Researcher: The site on the sporulation protein SsgA from Pseudonocardiaceae mixes nonpolar side chains with acidic ones, largely on helices. A binder has to cover the greasy parts without stranding carboxylates away from water or a polar partner. How does a nanobody manage that?

The target sequence is: MREEHTEIVMTVTFELVSEHPVPVDVELRYDTRDPFAVYALFEPEGARAVQWILSRDLLADGLIVRTGEGDVRMWPDKENDELVLIEFVTPKGQARFEAHAQDIADFLDTTYEVVLPGGEDQWFDFDAEIERMIAAG

The starting nanobody is: QVQLQESGGGLVQPGGSLRLSCAASGTTIRRKIMGWYRQAPGKERELVASIIVPNRTYYAESVEGRFTISRDNVKNTLYLQMNSLKPEDTAMYYCRDVKTNSWGQGTQVTVSS

Co-folded model of the target and the binder:
Amino acid sequence: MREEHTEIVMTVTFELVSEHPVPVDVELRYDTRDPFAVYALFEPEGARAVQWILSRDLLADGLIVRTGEGDVRMWPDKENDELVLIEFVTPKGQARFEAHAQDIADFLDTTYEVVLPGGEDQWFDFDAEIERMIAAG
Amino acid sequence: QVQLQESGGGLVQPGGSLRLSCAASGTTIRRKIMGWYRQAPGKERELVASIIVPNRTYYAESVEGRFTISRDNVKNTLYLQMNSLKPEDTAMYYCRDVKTNSWGQGTQVTVSS
Repeated sequence: MREEHTEIVMTVTFELVSEHPVPVDVELRYDTRDPFAVYALFEPEGARAVQWILSRDLLADGLIVRTGEGDVRMWPDKENDELVLIEFVTPKGQARFEAHAQDIADFLDTTYEVVLPGGEDQWFDFDAEIERMIAAG
Repeated sequence: QVQLQESGGGLVQPGGSLRLSCAASGTTIRRKIMGWYRQAPGKERELVASIIVPNRTYYAESVEGRFTISRDNVKNTLYLQMNSLKPEDTAMYYCRDVKTNSWGQGTQVTVSS
């Protein structure tokens, strides 16, 4: 294992959108071994942790416009400029969270200090991934 | 603490061009998520263009191909080049720093028909 890899971890709070809003601690993790991804670990108190793998680009785009498809969607809150909405879809249903845009932007800024946008291929075999995308589509 | 000041608006004929400027102080705009928004009378404020990351930009469908967002990190200034202007582009234009949710006071663009 090379010692040059870096891991960035930040804990933030999301609010579950429901009749009874519930704060949920979320650990955001960025690892240069998987430079396109952000790992979001939801740690509800006294319950099993749930992990989602998100695109770093999706998080950035979702601060500005509705983005994502399939399992994860993100968009700015039209009524409160300080918030974004993040929605996760599972076979059992869907969950929607409010998050502070500033928390997500701070996390992204920290990751960009280590791996610039467009610099991910220095840490990942992007050519092999592009070949798979072209073949699938 | 963060201050954004727009300028460069004015009256222009259809088909004309304007370049808006947004001078920032109290922060650097390098690598920040920045955007231009506009609000026409009686309408909600809408996103026009954004620099999301250094090499990724977004344009609203209504302005794509006509407007160009850019920034000058030395002057700490965000720009919006507006070409082929239409009466529908008439609005107050605002600059925004997304991270701090800071807004400028706006600059008026009026396209006479």

Modeller: Every statement about binding here is inferred from computed structures, with nothing measured. Numbering is sequential along each chain and follows no antibody scheme.

At the start, the binder's Ile33, Leu47, Ser50 and Val98 gather around target Ile64, while its Arg45, Arg56 and Lys99 pair with target aspartates. Each trial makes substitutions in the parent, meaning the best design so far.

Researcher: What happens with I52W and R96H?

Modeller: They are predicted to diminish binding greatly. In the parent, Ile52 in CDR2 rests against target Ala60 and Asp61, and Arg96 in CDR3 hydrogen-bonds to the backbone of target Asp81. The variant has no reliable pose. Tryptophan may crowd the helix, or histidine may fall short of that backbone.

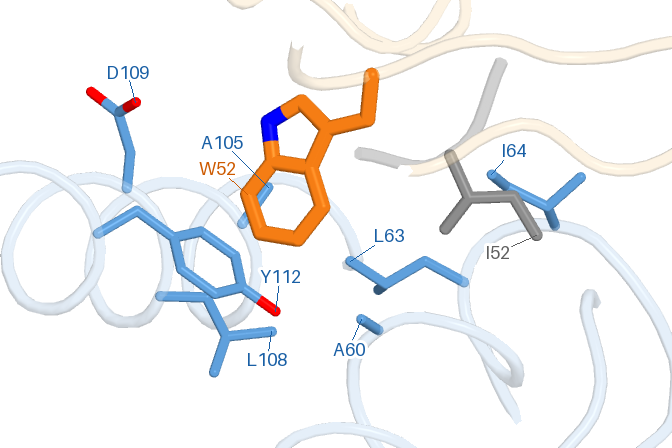
I52W near target Ala60, Leu63 and Ile64, with the old side chain gray, the new one orange and target residues blue. The close-ups each come from a single predicted structure, whose polar contacts are dashed; the discussion ignores those that don't recur across predictions.

Researcher: And I33S, P54F and K99R?

Modeller: That set is predicted to be very harmful. Ile33 in CDR1 normally touches target Leu63 and Ile64, Pro54 in CDR2 meets target Pro117, and Lys99 in CDR3 forms salt bridges with target Asp106 and Asp109. Serine would offer less nonpolar cover, but the complex is too uncertain to single it out.

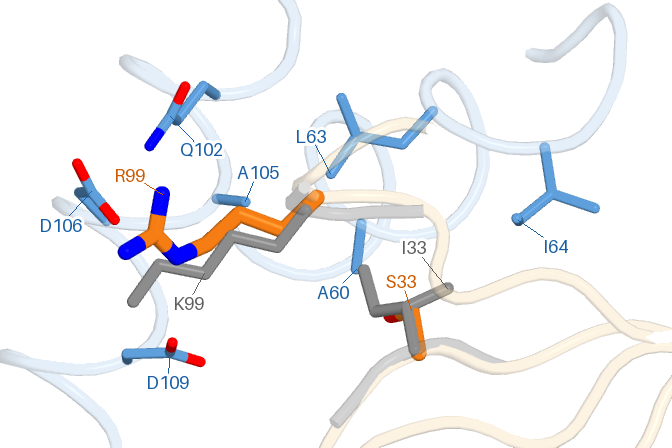
K99R and I33S laid onto the parent's pose, with target Leu63, Ile64, Asp106 and Asp109.

Researcher: How about V98W with N101K, both in CDR3?

Modeller: Together they are predicted to diminish binding sharply. The parent's Val98 sits against target Ile64, and its Asn101 against target Asp81. Tryptophan beside isoleucine and lysine beside aspartate sound compatible, yet no convincing placement emerges, perhaps because the larger side chains fit poorly.

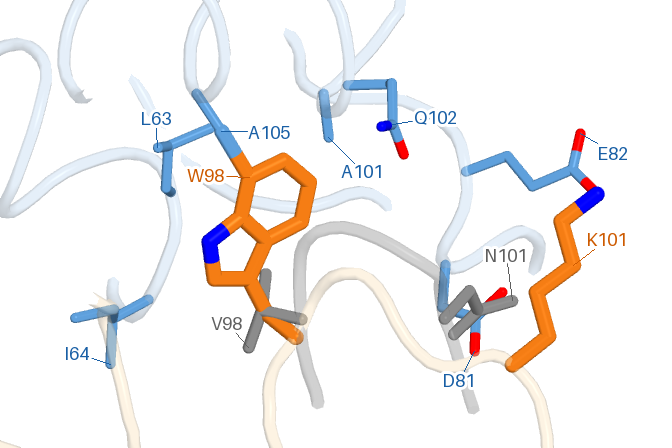
V98W and N101K with target Leu63, Ile64, Asp81 and Glu82.

Researcher: What do R96V and N101L do?

Modeller: They are predicted to be strongly harmful. Both original residues contact target Asp81, and the new contacts cannot be assigned. Two hydrocarbon side chains would plausibly leave this acidic loop short of polar partners.

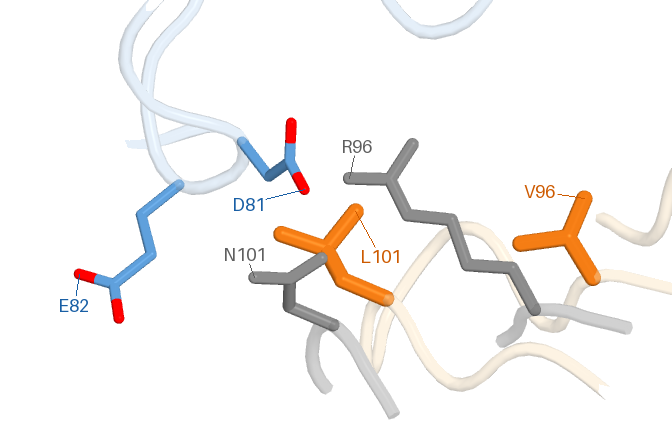
N101L and R96V beside target Asp81 and Glu82.

Researcher: What about S50M with K99Q?

Modeller: This trial is predicted to diminish binding severely, and it yields no dependable pose. Ser50 in CDR2 lies against target Ile64, where methionine may need too much room. Glutamine also cannot form the salt bridges of binder Lys99, though the two effects are not separated.

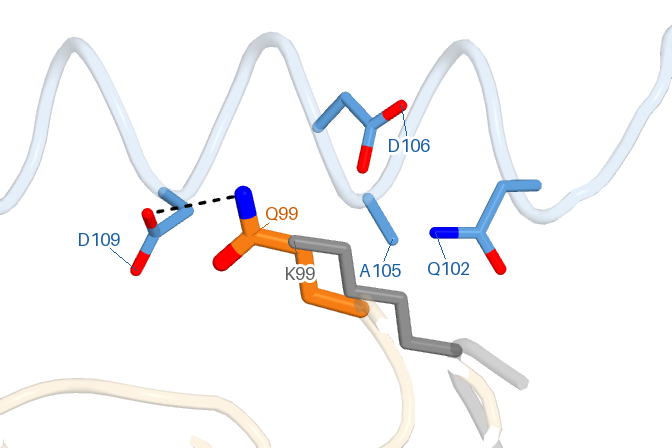
K99Q with target Gln102, Ala105, Asp106 and Asp109.

Researcher: And S50I with N101Y?

Modeller: The pair is predicted to be very harmful. It adds bulk where the parent already touches target Ile64 and Asp81. Crowding is a reasonable guess, but the variant's position is unresolved.

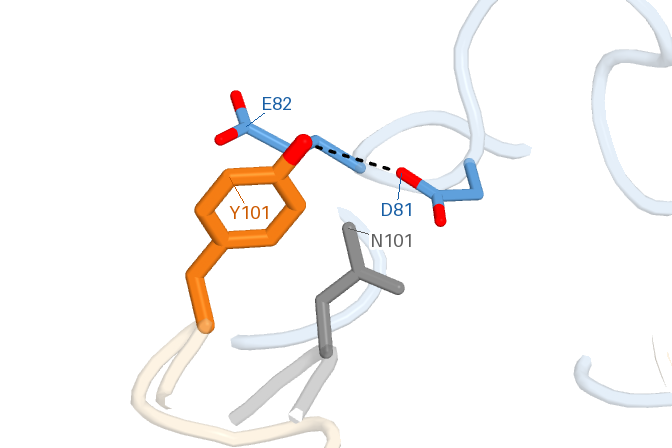
N101Y beside target Asp81 and Glu82.

Researcher: How do S50D and N101S fare?

Modeller: They are predicted to diminish binding greatly, with no trustworthy arrangement to inspect. Aspartate would bring a charge against target Ile64, and serine might lose touch with target Asp81. Every replacement for binder Ser50 has been larger, which suggests limited space, although none came alone.

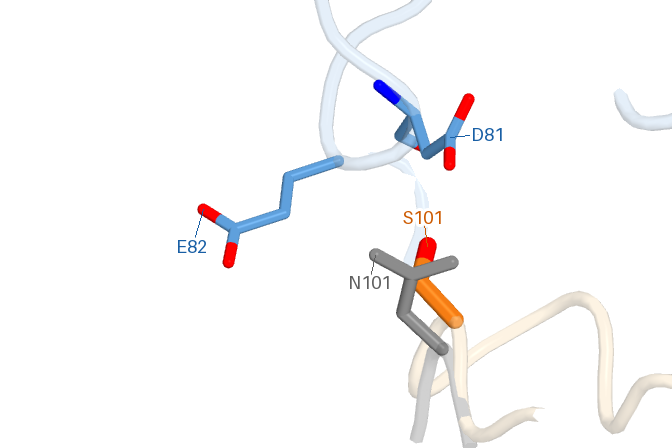
N101S laid onto the parent's pose, beside target Asp81 and Glu82.

Researcher: What comes of V53P, Y58L and V98R?

Modeller: These are predicted to boost binding, and all three enter the new parent. Val98 simply leaned on target Ile64, whereas Arg98 lies along target Leu63 and Ile64 and hydrogen-bonds to the backbones of target Leu63 and Asp81. Arginine's nonpolar stem and polar tip seem suited to this mixed surface.

In CDR2, Pro53 keeps valine's contacts with target Tyr112 and Pro117, and Leu58 meets target Ile64 where tyrosine met target Val65. Elsewhere, binder Arg96 trades its backbone hydrogen bond for a salt bridge with target Asp81, while binder Lys99 loses its bridge to target Asp109. The credit belongs to the set.

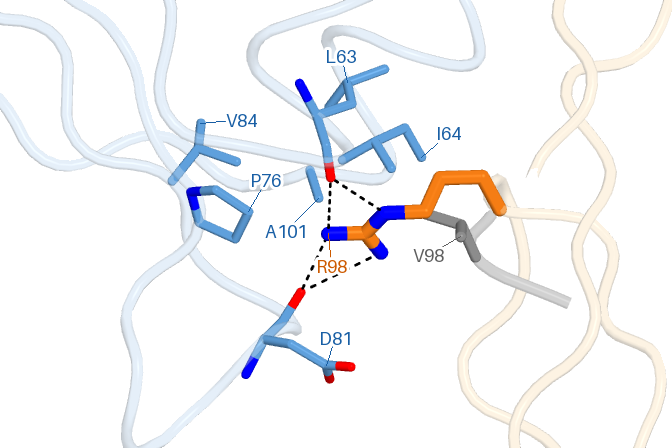
V98R among target Leu63, Ile64, Pro76 and Asp81.

Researcher: What about R31K and P54L?

Modeller: They are predicted to be severely harmful. In this parent, Arg31 in CDR1 hydrogen-bonds to the backbones of target Tyr112 and Glu113, and binder Pro54 nestles against target Leu116 and Pro117. Lysine may not reproduce those bonds, and leucine may be too bulky, but no clear pose confirms either idea.

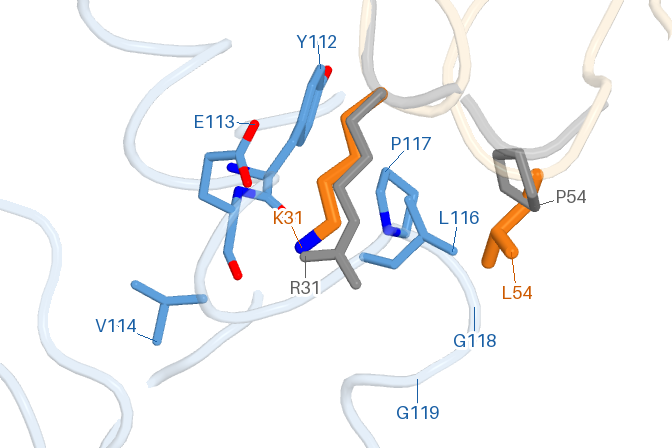
R31K and P54L laid onto the parent's pose, with target Tyr112, Glu113, Leu116 and Pro117.

Researcher: And P54L with I52V?

Modeller: This combination is predicted to diminish binding sharply and leaves the placement in doubt. Valine shortens the side chain touching target Ala60. Leucine at binder position 54 is shared with the previous trial, making it a suspect.

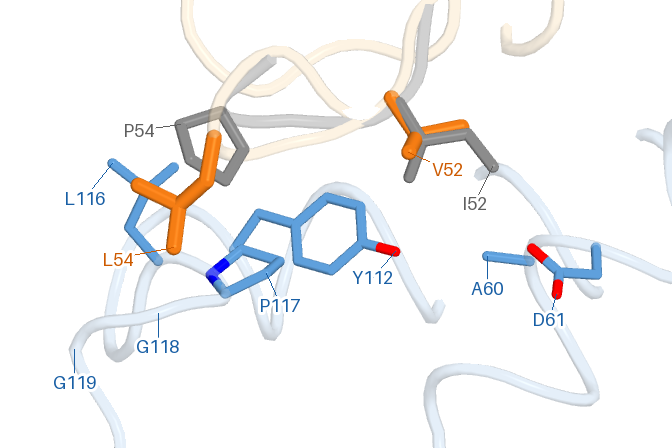
P54L and I52V laid onto the parent's pose, with target Ala60, Leu116 and Pro117.

Researcher: How does I52S with K99R compare?

Modeller: It is predicted to be far more harmful than keeping the parent's residues. Serine would remove nonpolar cover from target Ala60. Arginine retains the charge that pairs binder Lys99 with target Asp106, but changes its shape. Neither replacement has dependable contacts.

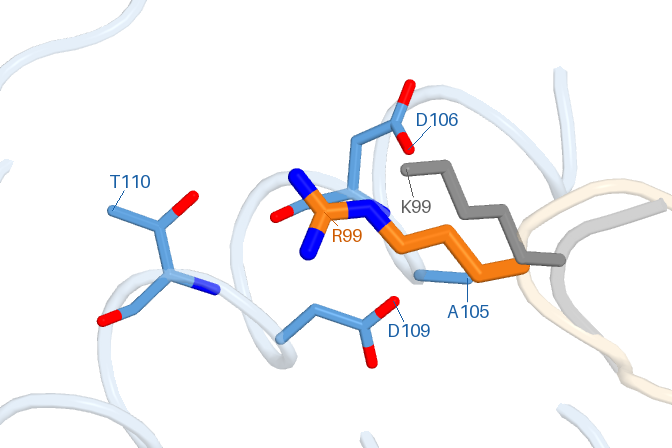
K99R laid onto the parent's pose, near target Ala105, Asp106 and Asp109.

Researcher: What if K99R comes with P54F?

Modeller: That is predicted to diminish binding greatly. Both appeared earlier with I33S, and here no settled pose emerges even with binder Ile33 intact. Phenylalanine may not fit where proline meets target Leu116 and Pro117, though arginine could also contribute.

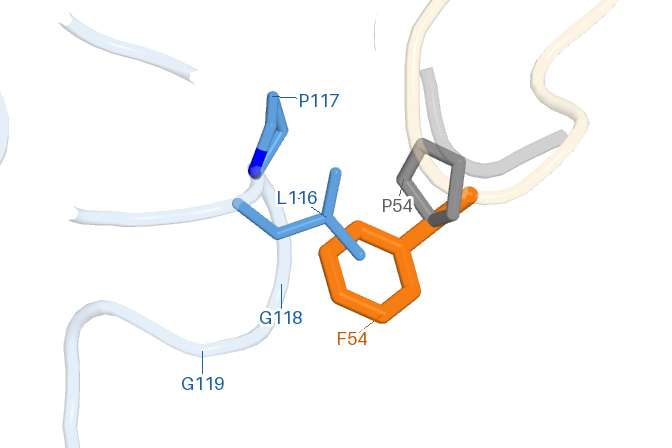
P54F laid onto the parent's pose, beside target Leu116, Pro117 and Gly118.

Researcher: What is the effect of P53F, R98V and T100S?

Modeller: They are predicted to diminish binding, so the parent stays. Binder Phe53 keeps target Tyr112 but loses target Pro117. Binder Val98 gives up arginine's hydrogen bonds and only grazes target Leu63 and Ile64. In CDR3, Thr100 brushed target Gln102, while Ser100 has no consistent partner. Some starting contacts return, including binder Lys99's bridge to target Asp109, apparently without making up the loss.

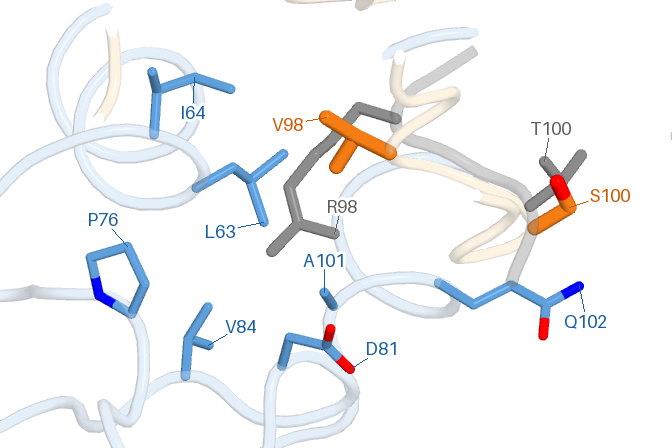
R98V and T100S with target Leu63, Ile64, Asp81 and Gln102.

Researcher: And K32H with I52L?

Modeller: These substitutions are predicted to be very harmful. Lys32 in CDR1 forms a salt bridge with target Asp109, which a mostly neutral histidine would struggle to keep. Leucine alters the branching next to target Ala60. Without a credible pose, the cause stays open.

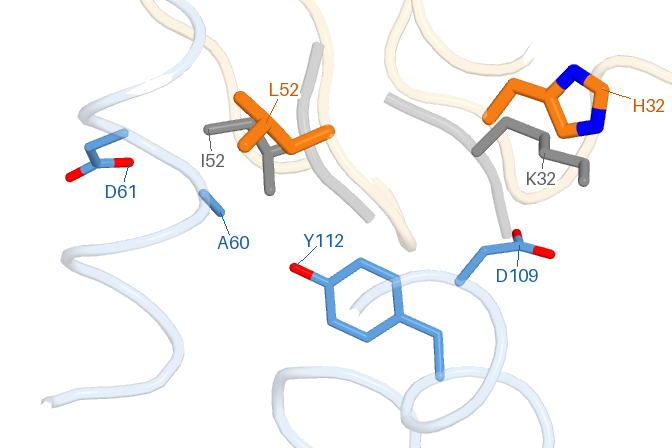
I52L and K32H with target Ala60, Asp61, Asp109 and Tyr112.

Researcher: What happens with P54A and K99E?

Modeller: The pair is predicted to be helpful, and both carry forward. The nanobody shifts on the target. Its Ala54 touches target Tyr112 and Pro117, where proline touched target Leu116 and Pro117. Position 99 leaves target Ala105 and Asp106, with the glutamate now against target Gln102.

Replacing lysine with an acid near aspartates looks unfavorable, but the charge pairs reorganize. Binder Arg30 now bridges to target Asp109 and Glu113 as binder Lys32 lets go, and binder Arg31 gains a backbone hydrogen bond with target Gln102. The gain may come from that rearrangement, which neither substitution can claim alone.

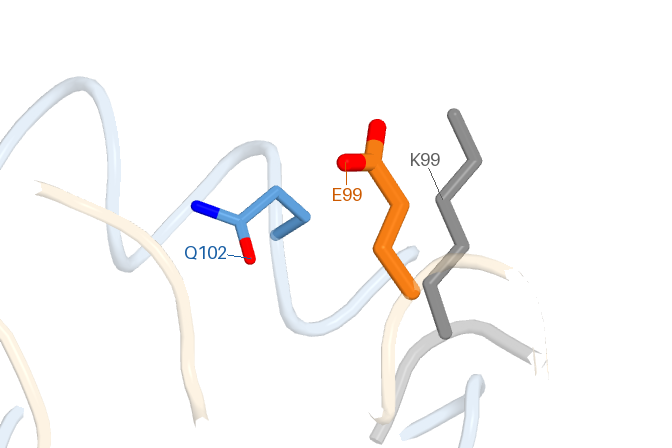
K99E beside target Gln102, with the old binder laid onto the new pose.

Researcher: How about L58Y and E99S?

Modeller: They are predicted to boost binding, and the variant becomes the parent. Binder Leu58 touched target Ile64 and Val65. The restored tyrosine keeps the first of these and both rests on and hydrogen-bonds to target Asp61, a bond it lacked in the starting pose. Binder Ser99 stays against target Gln102, and shedding a negative charge may ease repulsion from the acidic surface. Binder Arg56 also gains contact with target Pro117.

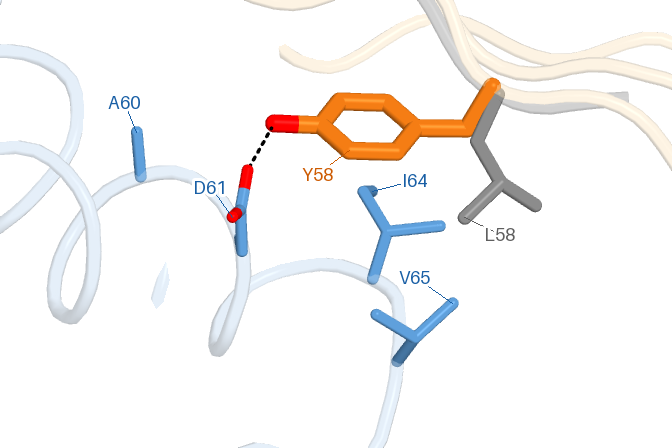
L58Y with target Ala60, Asp61, Ile64 and Val65.

Researcher: What do A54P, R98E and S99G do?

Modeller: They are predicted to be strongly harmful. Binder Glu98 lies against target Ile64 but loses arginine's hydrogen bonds and its salt bridge with target Asp81, which it may now repel. Binder Pro54 keeps target Pro117 but not target Tyr112, and binder Gly99 merely skims the helix bearing target Gln102. The pose moves, and binder Arg30 loses its salt bridges as binder Lys32 regains target Asp109.

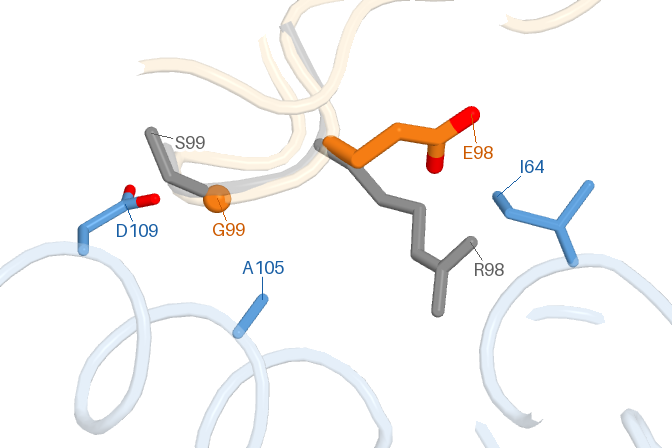
R98E and S99G with target Ile64, Ala105 and Asp109, the old binder laid onto the new pose.

Researcher: Which design is best overall?

Modeller: The one produced by L58Y and E99S. It differs from the start by V53P, P54A, V98R and K99S, which together are predicted to boost binding greatly, with a confidently modelled interface.

Its sequence is: QVQLQESGGGLVQPGGSLRLSCAASGTTIRRKIMGWYRQAPGKERELVASIIPANRTYYAESVEGRFTISRDNVKNTLYLQMNSLKPEDTAMYYCRDRSTNSWGQGTQVTVSS

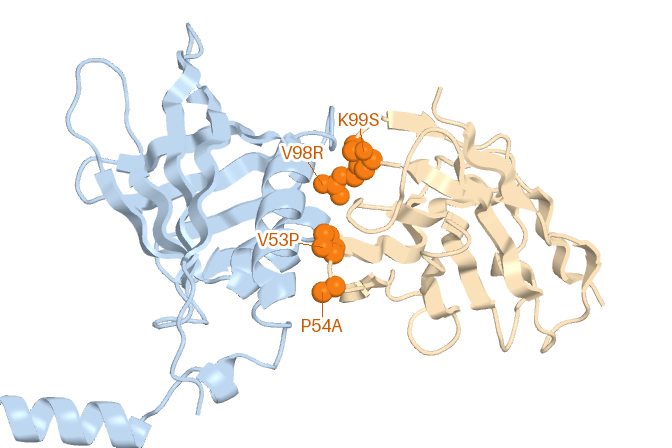
The whole final complex, with the target pale blue, the binder pale orange and side chains that differ from the start as orange spheres.

Researcher: So what does this target want from a binder?

Modeller: The predictions favor a snug nonpolar center bordered by arginines. Binder Ile33 and Ile52, with the small Ser50, cover the patch around target Leu63 and Ile64. Compact Pro53 and Ala54 meet target Tyr112, Tyr58 offers a hydrogen bond to target Asp61, and the small, neutral Ser99 sits by target Gln102. Around them, binder Arg30 pairs with target Asp109 and Glu113, Arg31 with target Asp106, Arg56 with target Asp57 and Asp61, and Arg96 and Arg98 with target Asp81. Arg98 also hydrogen-bonds to the target's backbone.

The predictions disfavor larger residues at binder positions 50 and 54, replacing Ile52, Arg96 or Asn101, and giving up Arg98, although each warning rests on combined substitutions. Positive charge appears useful where it reaches a partner in the preferred pose, and position 99 does not need it.